# Mutating an antibody Fv against ribosomal protein uL14c

The target is uL14c, a protein of the large ribosomal subunit from Helicosporidium sp. subsp. Simulium jonesii. The site lies mainly on the short helices and loops near its C terminus, with contributions from loops earlier in the chain.

Target sequence: MIQAQTILQVADNTGAKEIMCIRVLRGSSKKGARVGDIIVAVVKKTKKQTSVKKSEIVRAVIVRTRTTIHRANGMHLKFNENAAVLVTKELHPKGTRLFGPIPYECSEAGLNSIISLAPYII

Starting Fv: VH: EVQLVQSGAEVKKPGESLKISCKGSGYTLTKYGIGWVRQMPGKGLEWMGIIFPRSGRIRYSPSFQGQVTISADKSITTAYLQWSSLKASDTAMYYCARQEPRGRLDYWGQGTLVTVSS VL: DIVMTQTPLSSPVTLGQPASISCRSSQSLGPLIGRAYLSWLQQRPGQPPRLLIYDGSNRASGVPDRFSGSGAGTDFTLKISRVEAEDVGVYYCMQYYSTTYTFGGGTKVEIK

Computed backbone of the complex, before any changes:
């Protein structure tokens, strides 16, 4: 589960590299945030000369977690990283390109523009 | 072939409870949700909310939050729309629709007419 | 919520003539042409809605090519190149850009 102070990799082309969760804005669990949930985070690392700045407060959607995702067919899914995509207040991607697989759980959250930019959906 | 089959028409009095159903068949359920749409007599369409039977996740339109309950059975083939206490203003046609991963409502049920009158 | 405004409310049309229906959203339904989060639905008398056009311009399976959708941003158009008797009904635009879906008020197409 993603909680306050959890570090996540940024899986888009905004220029942010790492963010740290401050709080969960919209969570599907009382114990923290999971894939498809929205967090408020602070930018911890960036590329040089990018529009997103260190220490900036951002909104992000969780797209991958090390925590297991349970599916109805008995399939379990987990990743080797915690990753998020930066979003606007309206929950649309700030970047134009996403990196790596995006789980269908993002579609269940109503994040249709995230799904549309996914290189592949698992 | 994809089919959404809804339960039959209902005639009720104010204050009664009601649960109507939508059964999906002919498709793999793991990617899709079942949304509910209201059409009041002579009026347009209103999105009420959606359930994803695979995960049990539910989203409601703010206009319907707290007004109805959306649920699904354990077999994940049937979604439900439920009122604890019907009002005359609940008189409408209720449709279910399948939602595919990008959010489009691609297949629709035949509708369930609910009439609430004293 | 994203407000969807349709015009006209009613479109009486002579058989074989074109019809054009407009839909305007209160905010952009996506920045890219061909990737709009807008569908057009047809509701024939006494029938459920049916998906005609998705993503602003793509025809759904089984939809005749006399139906076409266009537009981007906030302004979208459904055109019927040659109206047939079976095209009578109410047409709705629907946005699925936000997490709360909204519909236009509908446009009734009828034969005069």
């Amino acid at each position: 589960m993603i909680q306050a102070q959890t570090i996540l990799q940024v899986a888009d082309n905004t220029g942010a590299k790492e963010i740290m969760c401050i709080r969960v804005l919209r969570g599907s669990s009382k114990k923290g945030a999971r894939v498809g949930d929205i967090i408020v985070a602070v930018v911890k690392k960036t590329k040089k000369q990018t529009s997103v700045k260190k220490s900036e407060i951002v909104r992000a959607v969780i797209v991958r977690t090390r925590t297991t995702i349970h599916r109805a067919n008995g399939m379990h899914l987990k990743f080797n990283e915690n990753a998020a995509v930066l979003v606007t207040k309206e929950l649309h991607p700030k970047g134009t390109r996403l990196f790596g697989p995006i789980p269908y759980e993002c579609s269940e959250a109503g994040l249709n523009s995230i799904i549309s930019l996914a290189p592949y959906i698992i | 072939e994809v089919q959404l089959v809804q339960s039959g028409a209902e005639v009720k009095k104010p204050g009664e409870s009601l649960k109507i159903s939508c059964k999906g068949s002919g498709y793999t359920l793991t990617k899709y949700g079942i949304g509910w749409v209201r059409q009041m007599p002579g009026k347009g369409l209103e999105w009420m909310g959606i359930i994803f039977p695979r995960s049990g996740r539910i989203r409601y339109s703010p206009s319907f939050q707290g007004q109805v309950t959306i649920s699904a059975d354990k077999s994940i083939t049937t979604a439900y729309l439920q009122w604890s206490s019907l009002k005359a203003s609940d008189t409408a046609m209720y449709y279910c629709a399948r939602q595919e991963p990008r959010g489009r409502l691609d297949y629709w049920g035949q509708g369930t007419l609910v009439t609430v009158s004293s | 919520d994203i407000v969807m405004t349709q015009t006209p409310l009613s479109s009486p049309v002579t058989l074989g003539q074109p019809a054009s229906i407009s839909c305007r959203s209160s905010q952009s339904l996506g920045p890219l042409i061909g990737r709009a989060y807008l569908s057009w639905l047809q509701q024939r008398p006494g029938q459920p809605p049916r998906l005609l056009i998705y993503d602003g311009s793509n025809r759904a399976s089984g939809v005749p090519d006399r139906f076409s959708g266009s537009g981007a941003g906030t302004d979208f158009t459904l055109k019927i190149s040659r109206v047939e008797a079976e095209d009578v009904g109410v047409y709705y635009c629907m946005q699925y850009y936000s997490t709360t879906y909204t519909f236009g008020g509908g446009t009734k197409v009828e034969i005069k």

All structures here are computed, so read every effect on binding as a prediction rather than a measurement. HC and LC mark the antibody's heavy and light chains, each numbered sequentially, and residues without a chain label belong to the target.

At the start, CDR-H2 surrounds E108: HC F52 and HC R57 rest against it, HC S55 and HC R59 hydrogen-bond to it, and HC R54 forms a salt bridge. In CDR-H3, HC P101 lies against Y104 and HC R102 hydrogen-bonds to S116. The light chain covers N112, S113 and S116.

## 1. HC F52K/LC Y37T

The HC F52K/LC Y37T variant is predicted to bind less tightly than the starting design. HC K52 still lies against E108, but with a flexible, charged chain in place of a ring. In CDR-L1, LC Y37 covers N112, S113 and S116 and hydrogen-bonds to S116, whereas threonine only grazes N112 and S116.

The pose shifts, and HC S55 loses its hydrogen bond to E108, although HC R102 gains contacts with I115 and I121. This pair alone cannot tell us which mutation is responsible. The start remains the working design.

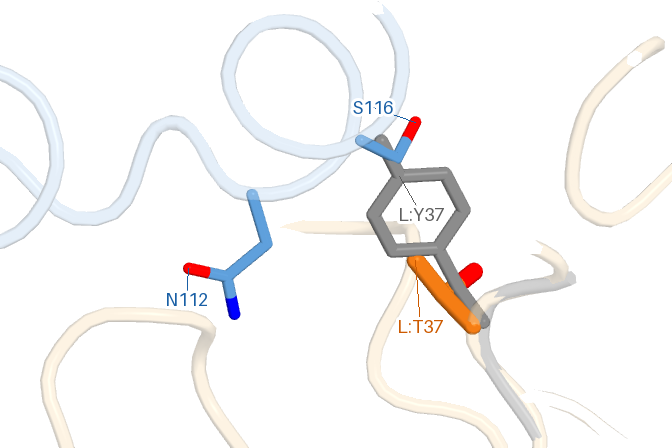
LC Y37T near N112 and S116, with the old binder laid onto the new pose, the old side chain gray, the new one orange and target residues blue. Dashes in these pictures mark polar contacts in a single prediction; a bond that most other predictions lack is treated as absent in the text.

## 2. HC P101I

The modeled complex suggests that HC P101I leaves binding about unchanged. Isoleucine keeps proline's contact with Y104 and its main-chain hydrogen bond to S107, and also reaches I115 and I121. Meanwhile HC K31 leaves Y104 and HC R54 leaves A72, which may offset the added hydrophobic contact. Proline stays.

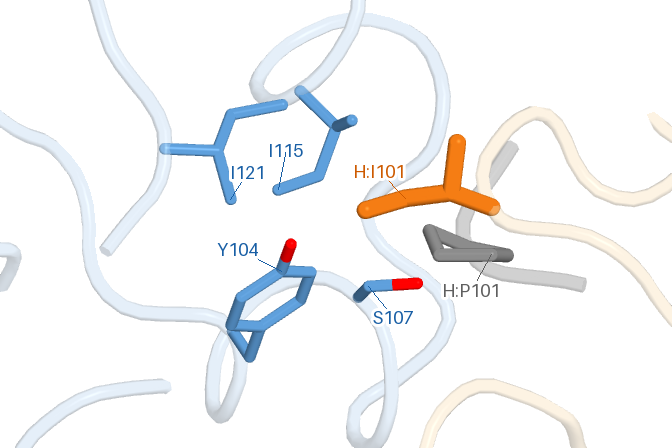
HC P101I with Y104, S107, I115 and I121.

## 3. LC Y37T

For LC Y37T alone, the predicted consequence is a large gain in binding. Locally, threonine gives up the tyrosine's packing and its hydrogen bond to S116, merely brushing N112 and S116. However, HC R102 now hydrogen-bonds to the backbone of I115 and A118 and lies against I121.

The bulky ring may have been keeping that arginine from its better position. The result also points to HC F52K as the liability in variant 1. LC Y37T enters the working design.

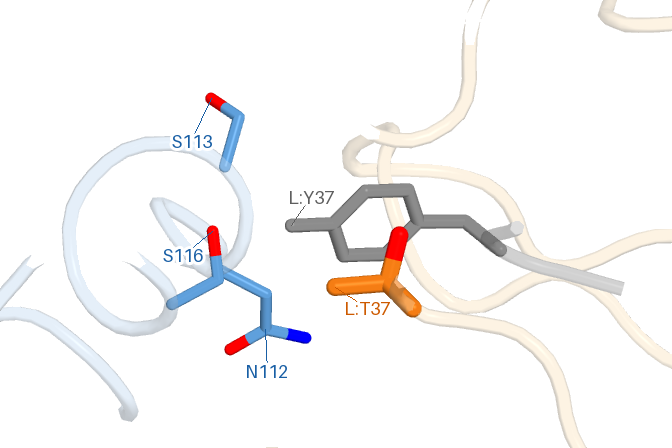
LC Y37T beside N112, S113 and S116.

## 4. HC P101Q/R102L

When HC P101Q/R102L is introduced, the predicted complex is far weaker. The original pair holds S107, I115, A118 and I121, but the variant cannot be placed reliably enough to read its contacts. Leucine's side chain cannot donate arginine's hydrogen bonds, a plausible cause, though the glutamine may contribute too. Neither mutation is kept.

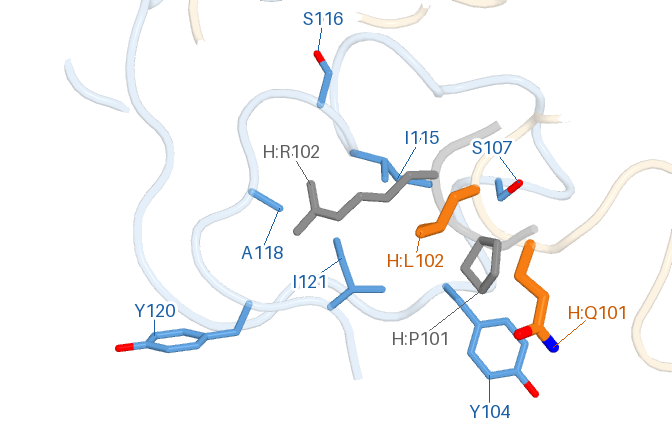
HC P101Q/R102L with target residues including Y104, S107, I115, A118 and I121.

## 5. HC R102K

Carrying HC R102K, the modeled complex appears less stable than the working design. Lysine retains the charge and the contact with I115, but loses I121 and the hydrogen bonds to the I115 and A118 backbone. Charge alone seems insufficient: arginine's flat guanidinium group can bridge carbonyls that lysine's single amino group would struggle to span. Arginine stays.

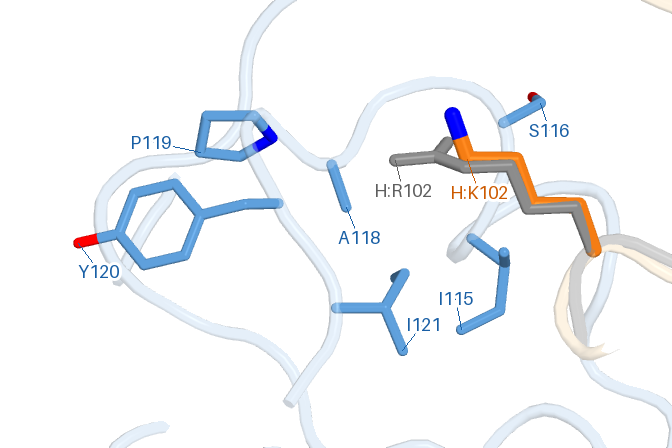
HC R102K beside I115, S116 and A118 through I121.

## 6. HC R102N/LC R35V

Against the target, HC R102N/LC R35V is predicted to perform far worse than the working design. Both arginines hydrogen-bond to target backbone, HC R102 at I115 and A118, and LC R35 at S116 and A118. No dependable pose emerges without them. Asparagine is probably too short and valine has no side-chain donor, but their effects cannot be separated. Both mutations are dropped.

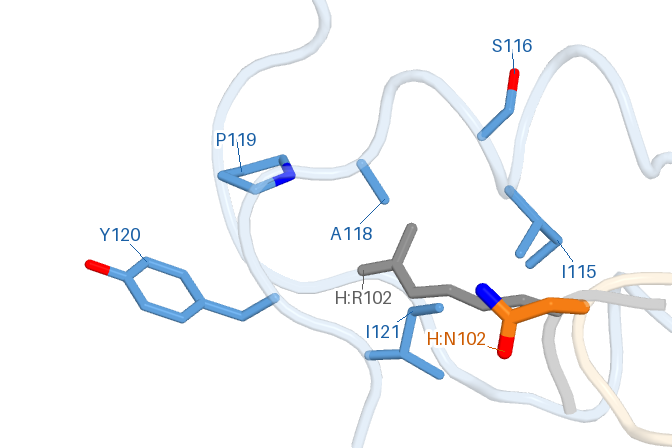
HC R102N with I115, S116 and A118 through I121.

## 7. HC P101V

The HC P101V variant is expected to bind less tightly than the working design. Its main-chain hydrogen bond to S107 survives, but neighboring HC R102 loses its bond to A118, and LC P31 and LC L32 come away from L117. Proline may help shape the loop, although isoleucine was tolerated in the starting background, so the ring is not always required. Valine is not kept.

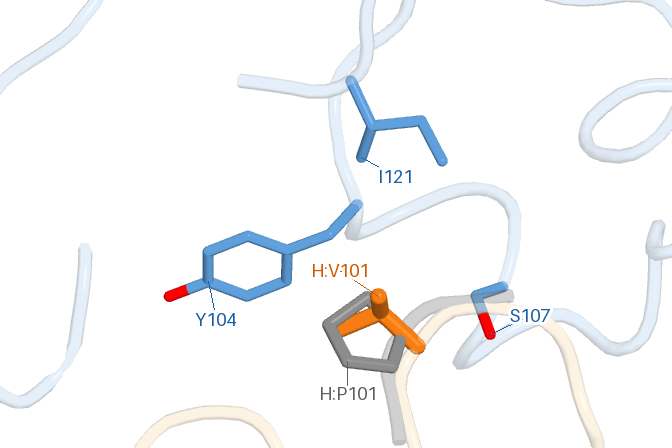
HC P101V near Y104, S107 and I121.

## 8. HC T30W/LC R35F

The model suggests that HC T30W/LC R35F greatly loosens binding. In CDR-H1, threonine only skims Y104, while tryptophan spreads over R71, A72, N73 and Y104. Across the interface, LC F35 forfeits arginine's hydrogen bonds to the S116 and A118 backbone and scarcely reaches S116. HC R57 also stops packing against E108 and A109.

The lost hydrogen bonds, crowding by tryptophan, or both could account for this. The working design stands.

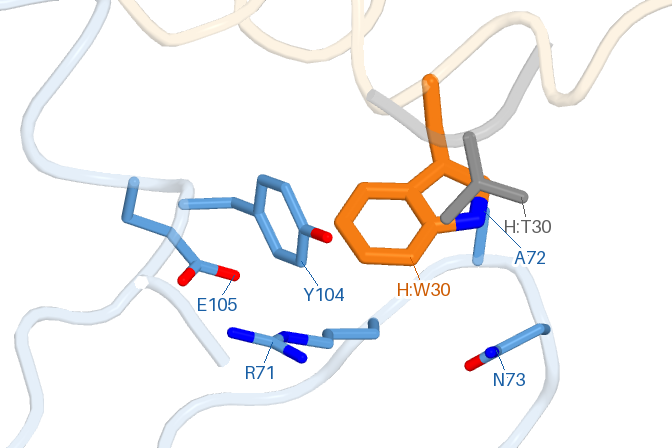
HC T30W with R71, A72, N73, Y104 and E105.

## 9. HC R57Y

HC R57Y brings a large predicted loss in binding. The arginine lies along E108 and A109, whereas the tyrosine variant's placement is too uncertain to interpret. A rigid, neutral ring may be a poor substitute for a flexible cation beside this glutamate. Tyrosine is set aside.

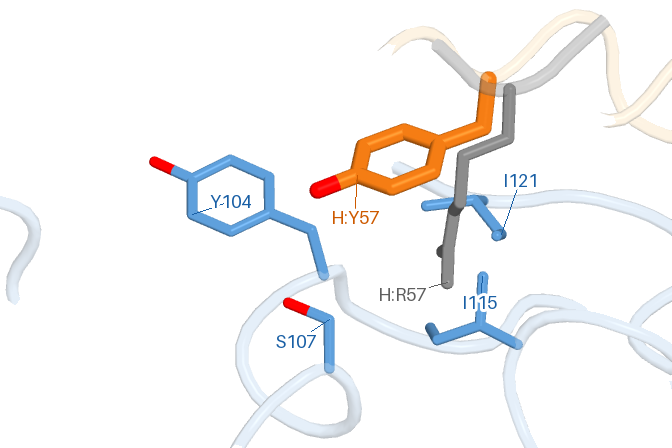
HC R57Y with Y104, S107, I115 and I121, the old binder laid onto the new pose.

## 10. HC R57K

When HC R57K is introduced, predicted binding is essentially no different. Lysine makes only glancing contact with E108 and leaves A109, while HC P101 picks up Y104. Close packing at HC position 57 therefore seems dispensable with a flexible, positive side chain in place. With no clear gain, arginine remains.

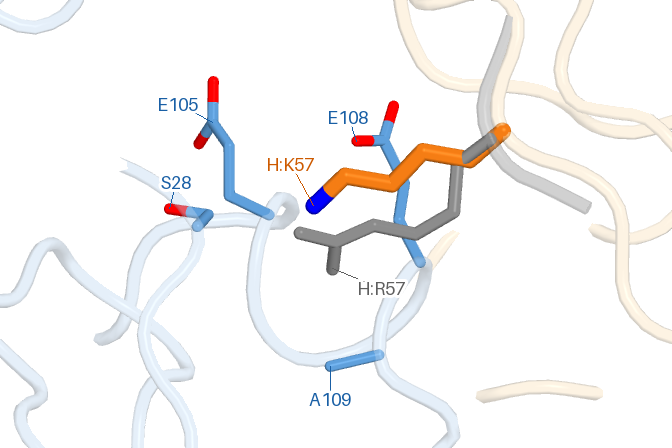
HC R57K near S28, E105, E108 and A109.

## 11. HC R57W

With HC R57W, the computed complex appears less stable than the working design. The antibody takes a different pose, moving this position from E108 and A109 onto Y104, S107, I115 and I121, largely the patch that CDR-H3 otherwise occupies. As with tyrosine, an aromatic ring seems ill suited to the original arrangement, and it is not kept.

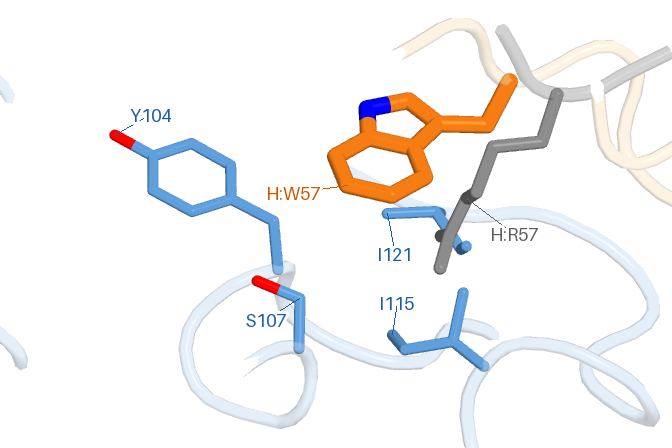
HC R57W with Y104, S107, I115 and I121, the old binder superimposed on the new pose.

## 12. HC R54V/R102K

The HC R54V/R102K variant fares worse than the working design in predicted binding. Valine reduces HC R54's packing against A72 to a light touch. HC K102 again keeps I115 but loses the backbone hydrogen bonds, and LC R35 lets go of S116. Since the lysine is unfavorable by itself, we learn little about valine. Neither goes forward.

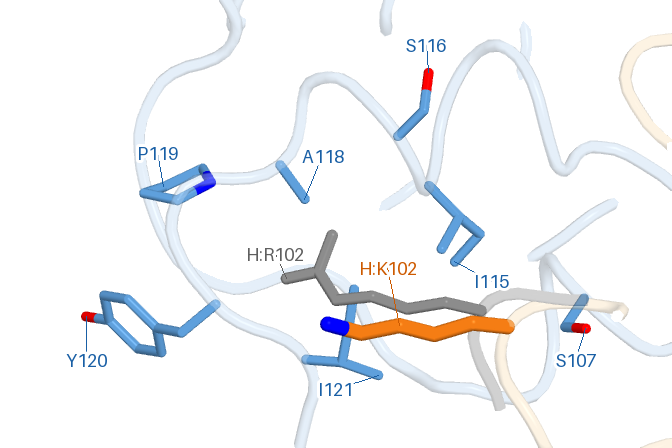
HC R102K with S107, I115, S116 and A118 through I121.

## 13. LC T37L/T99S

The LC T37L/T99S variant is predicted to bind slightly more tightly than the working design. Leucine settles against N112 and S116, which threonine hardly reaches, and LC S99 in CDR-L3 preserves the contact with G110. HC P101 gains I121, while LC R35 loses its bond to A118.

Leucine may fill the space without hindering HC R102 as tyrosine apparently does, but neither mutation is tested alone. Both join the working design.

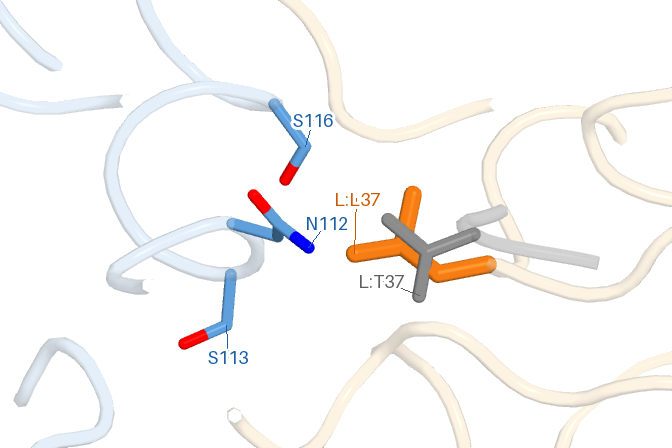
LC T37L beside N112, S113 and S116.

## 14. HC R102K

Modeling suggests that HC R102K loosens binding in this background too. Lysine now rests against I121 rather than I115, and again fails to replace arginine's hydrogen bonds to I115 and A118. Those bonds disappear whichever isoleucine it touches, strengthening the inference that they matter. Arginine is retained.

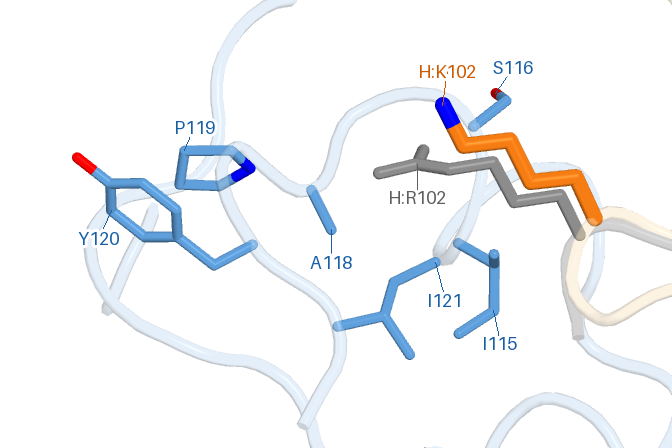
HC R102K near I115, S116 and A118 through I121.

## 15. HC R54D

HC R54D yields a slight predicted gain in binding. Arginine packs against A72, whereas the shorter aspartate sits at the fringe of A72, N73 and Y104, and HC P101 loses I121. These contacts do not explain the gain.

Electrostatics might, since HC R54 lies near the like-charged R71 in the starting model, though it also pairs with E108 there. The aspartate is carried forward.

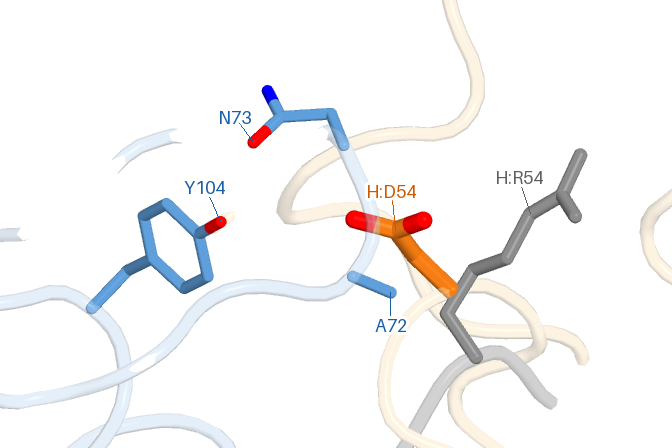
HC R54D with A72, N73 and Y104.

## The resulting design

The best design overall is variant 15, which differs from the start by HC R54D/LC Y37L/LC T99S and is predicted to bind far better. The largest step comes from replacing LC Y37.

Final Fv: VH: EVQLVQSGAEVKKPGESLKISCKGSGYTLTKYGIGWVRQMPGKGLEWMGIIFPDSGRIRYSPSFQGQVTISADKSITTAYLQWSSLKASDTAMYYCARQEPRGRLDYWGQGTLVTVSS VL: DIVMTQTPLSSPVTLGQPASISCRSSQSLGPLIGRALLSWLQQRPGQPPRLLIYDGSNRASGVPDRFSGSGAGTDFTLKISRVEAEDVGVYYCMQYYSSTYTFGGGTKVEIK

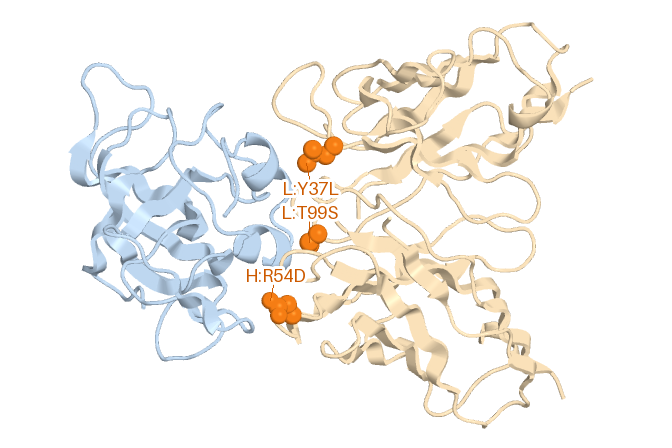
The whole final complex, with the target pale blue, the binder pale orange and side chains that differ from the start as orange spheres.

## What this target wants from a binder

The predictions most consistently favor arginine at HC 102, hydrogen-bonding to the I115 and A118 backbone while lying against I115 and I121. Proline suits HC 101 beside it. They also favor a side chain smaller than tyrosine at LC 37, either threonine or, alongside LC S99, leucine. LC R35 seems worth keeping, although it is only ever changed with another residue.

Around E108, the models favor keeping HC F52, with arginine or lysine at HC 57, and mildly prefer aspartate at the peripheral HC 54. HC S55 and HC R59 hydrogen-bond to E108, LC Y96 and LC Y101 to N112, and LC Y97 to H92, but none of these is varied. HC T30 and HC K31 cover Y104.

The predictions argue against aromatic rings at HC 57, lysine at HC 52, valine at HC 101 and every replacement tried for HC R102, even one that preserves its charge.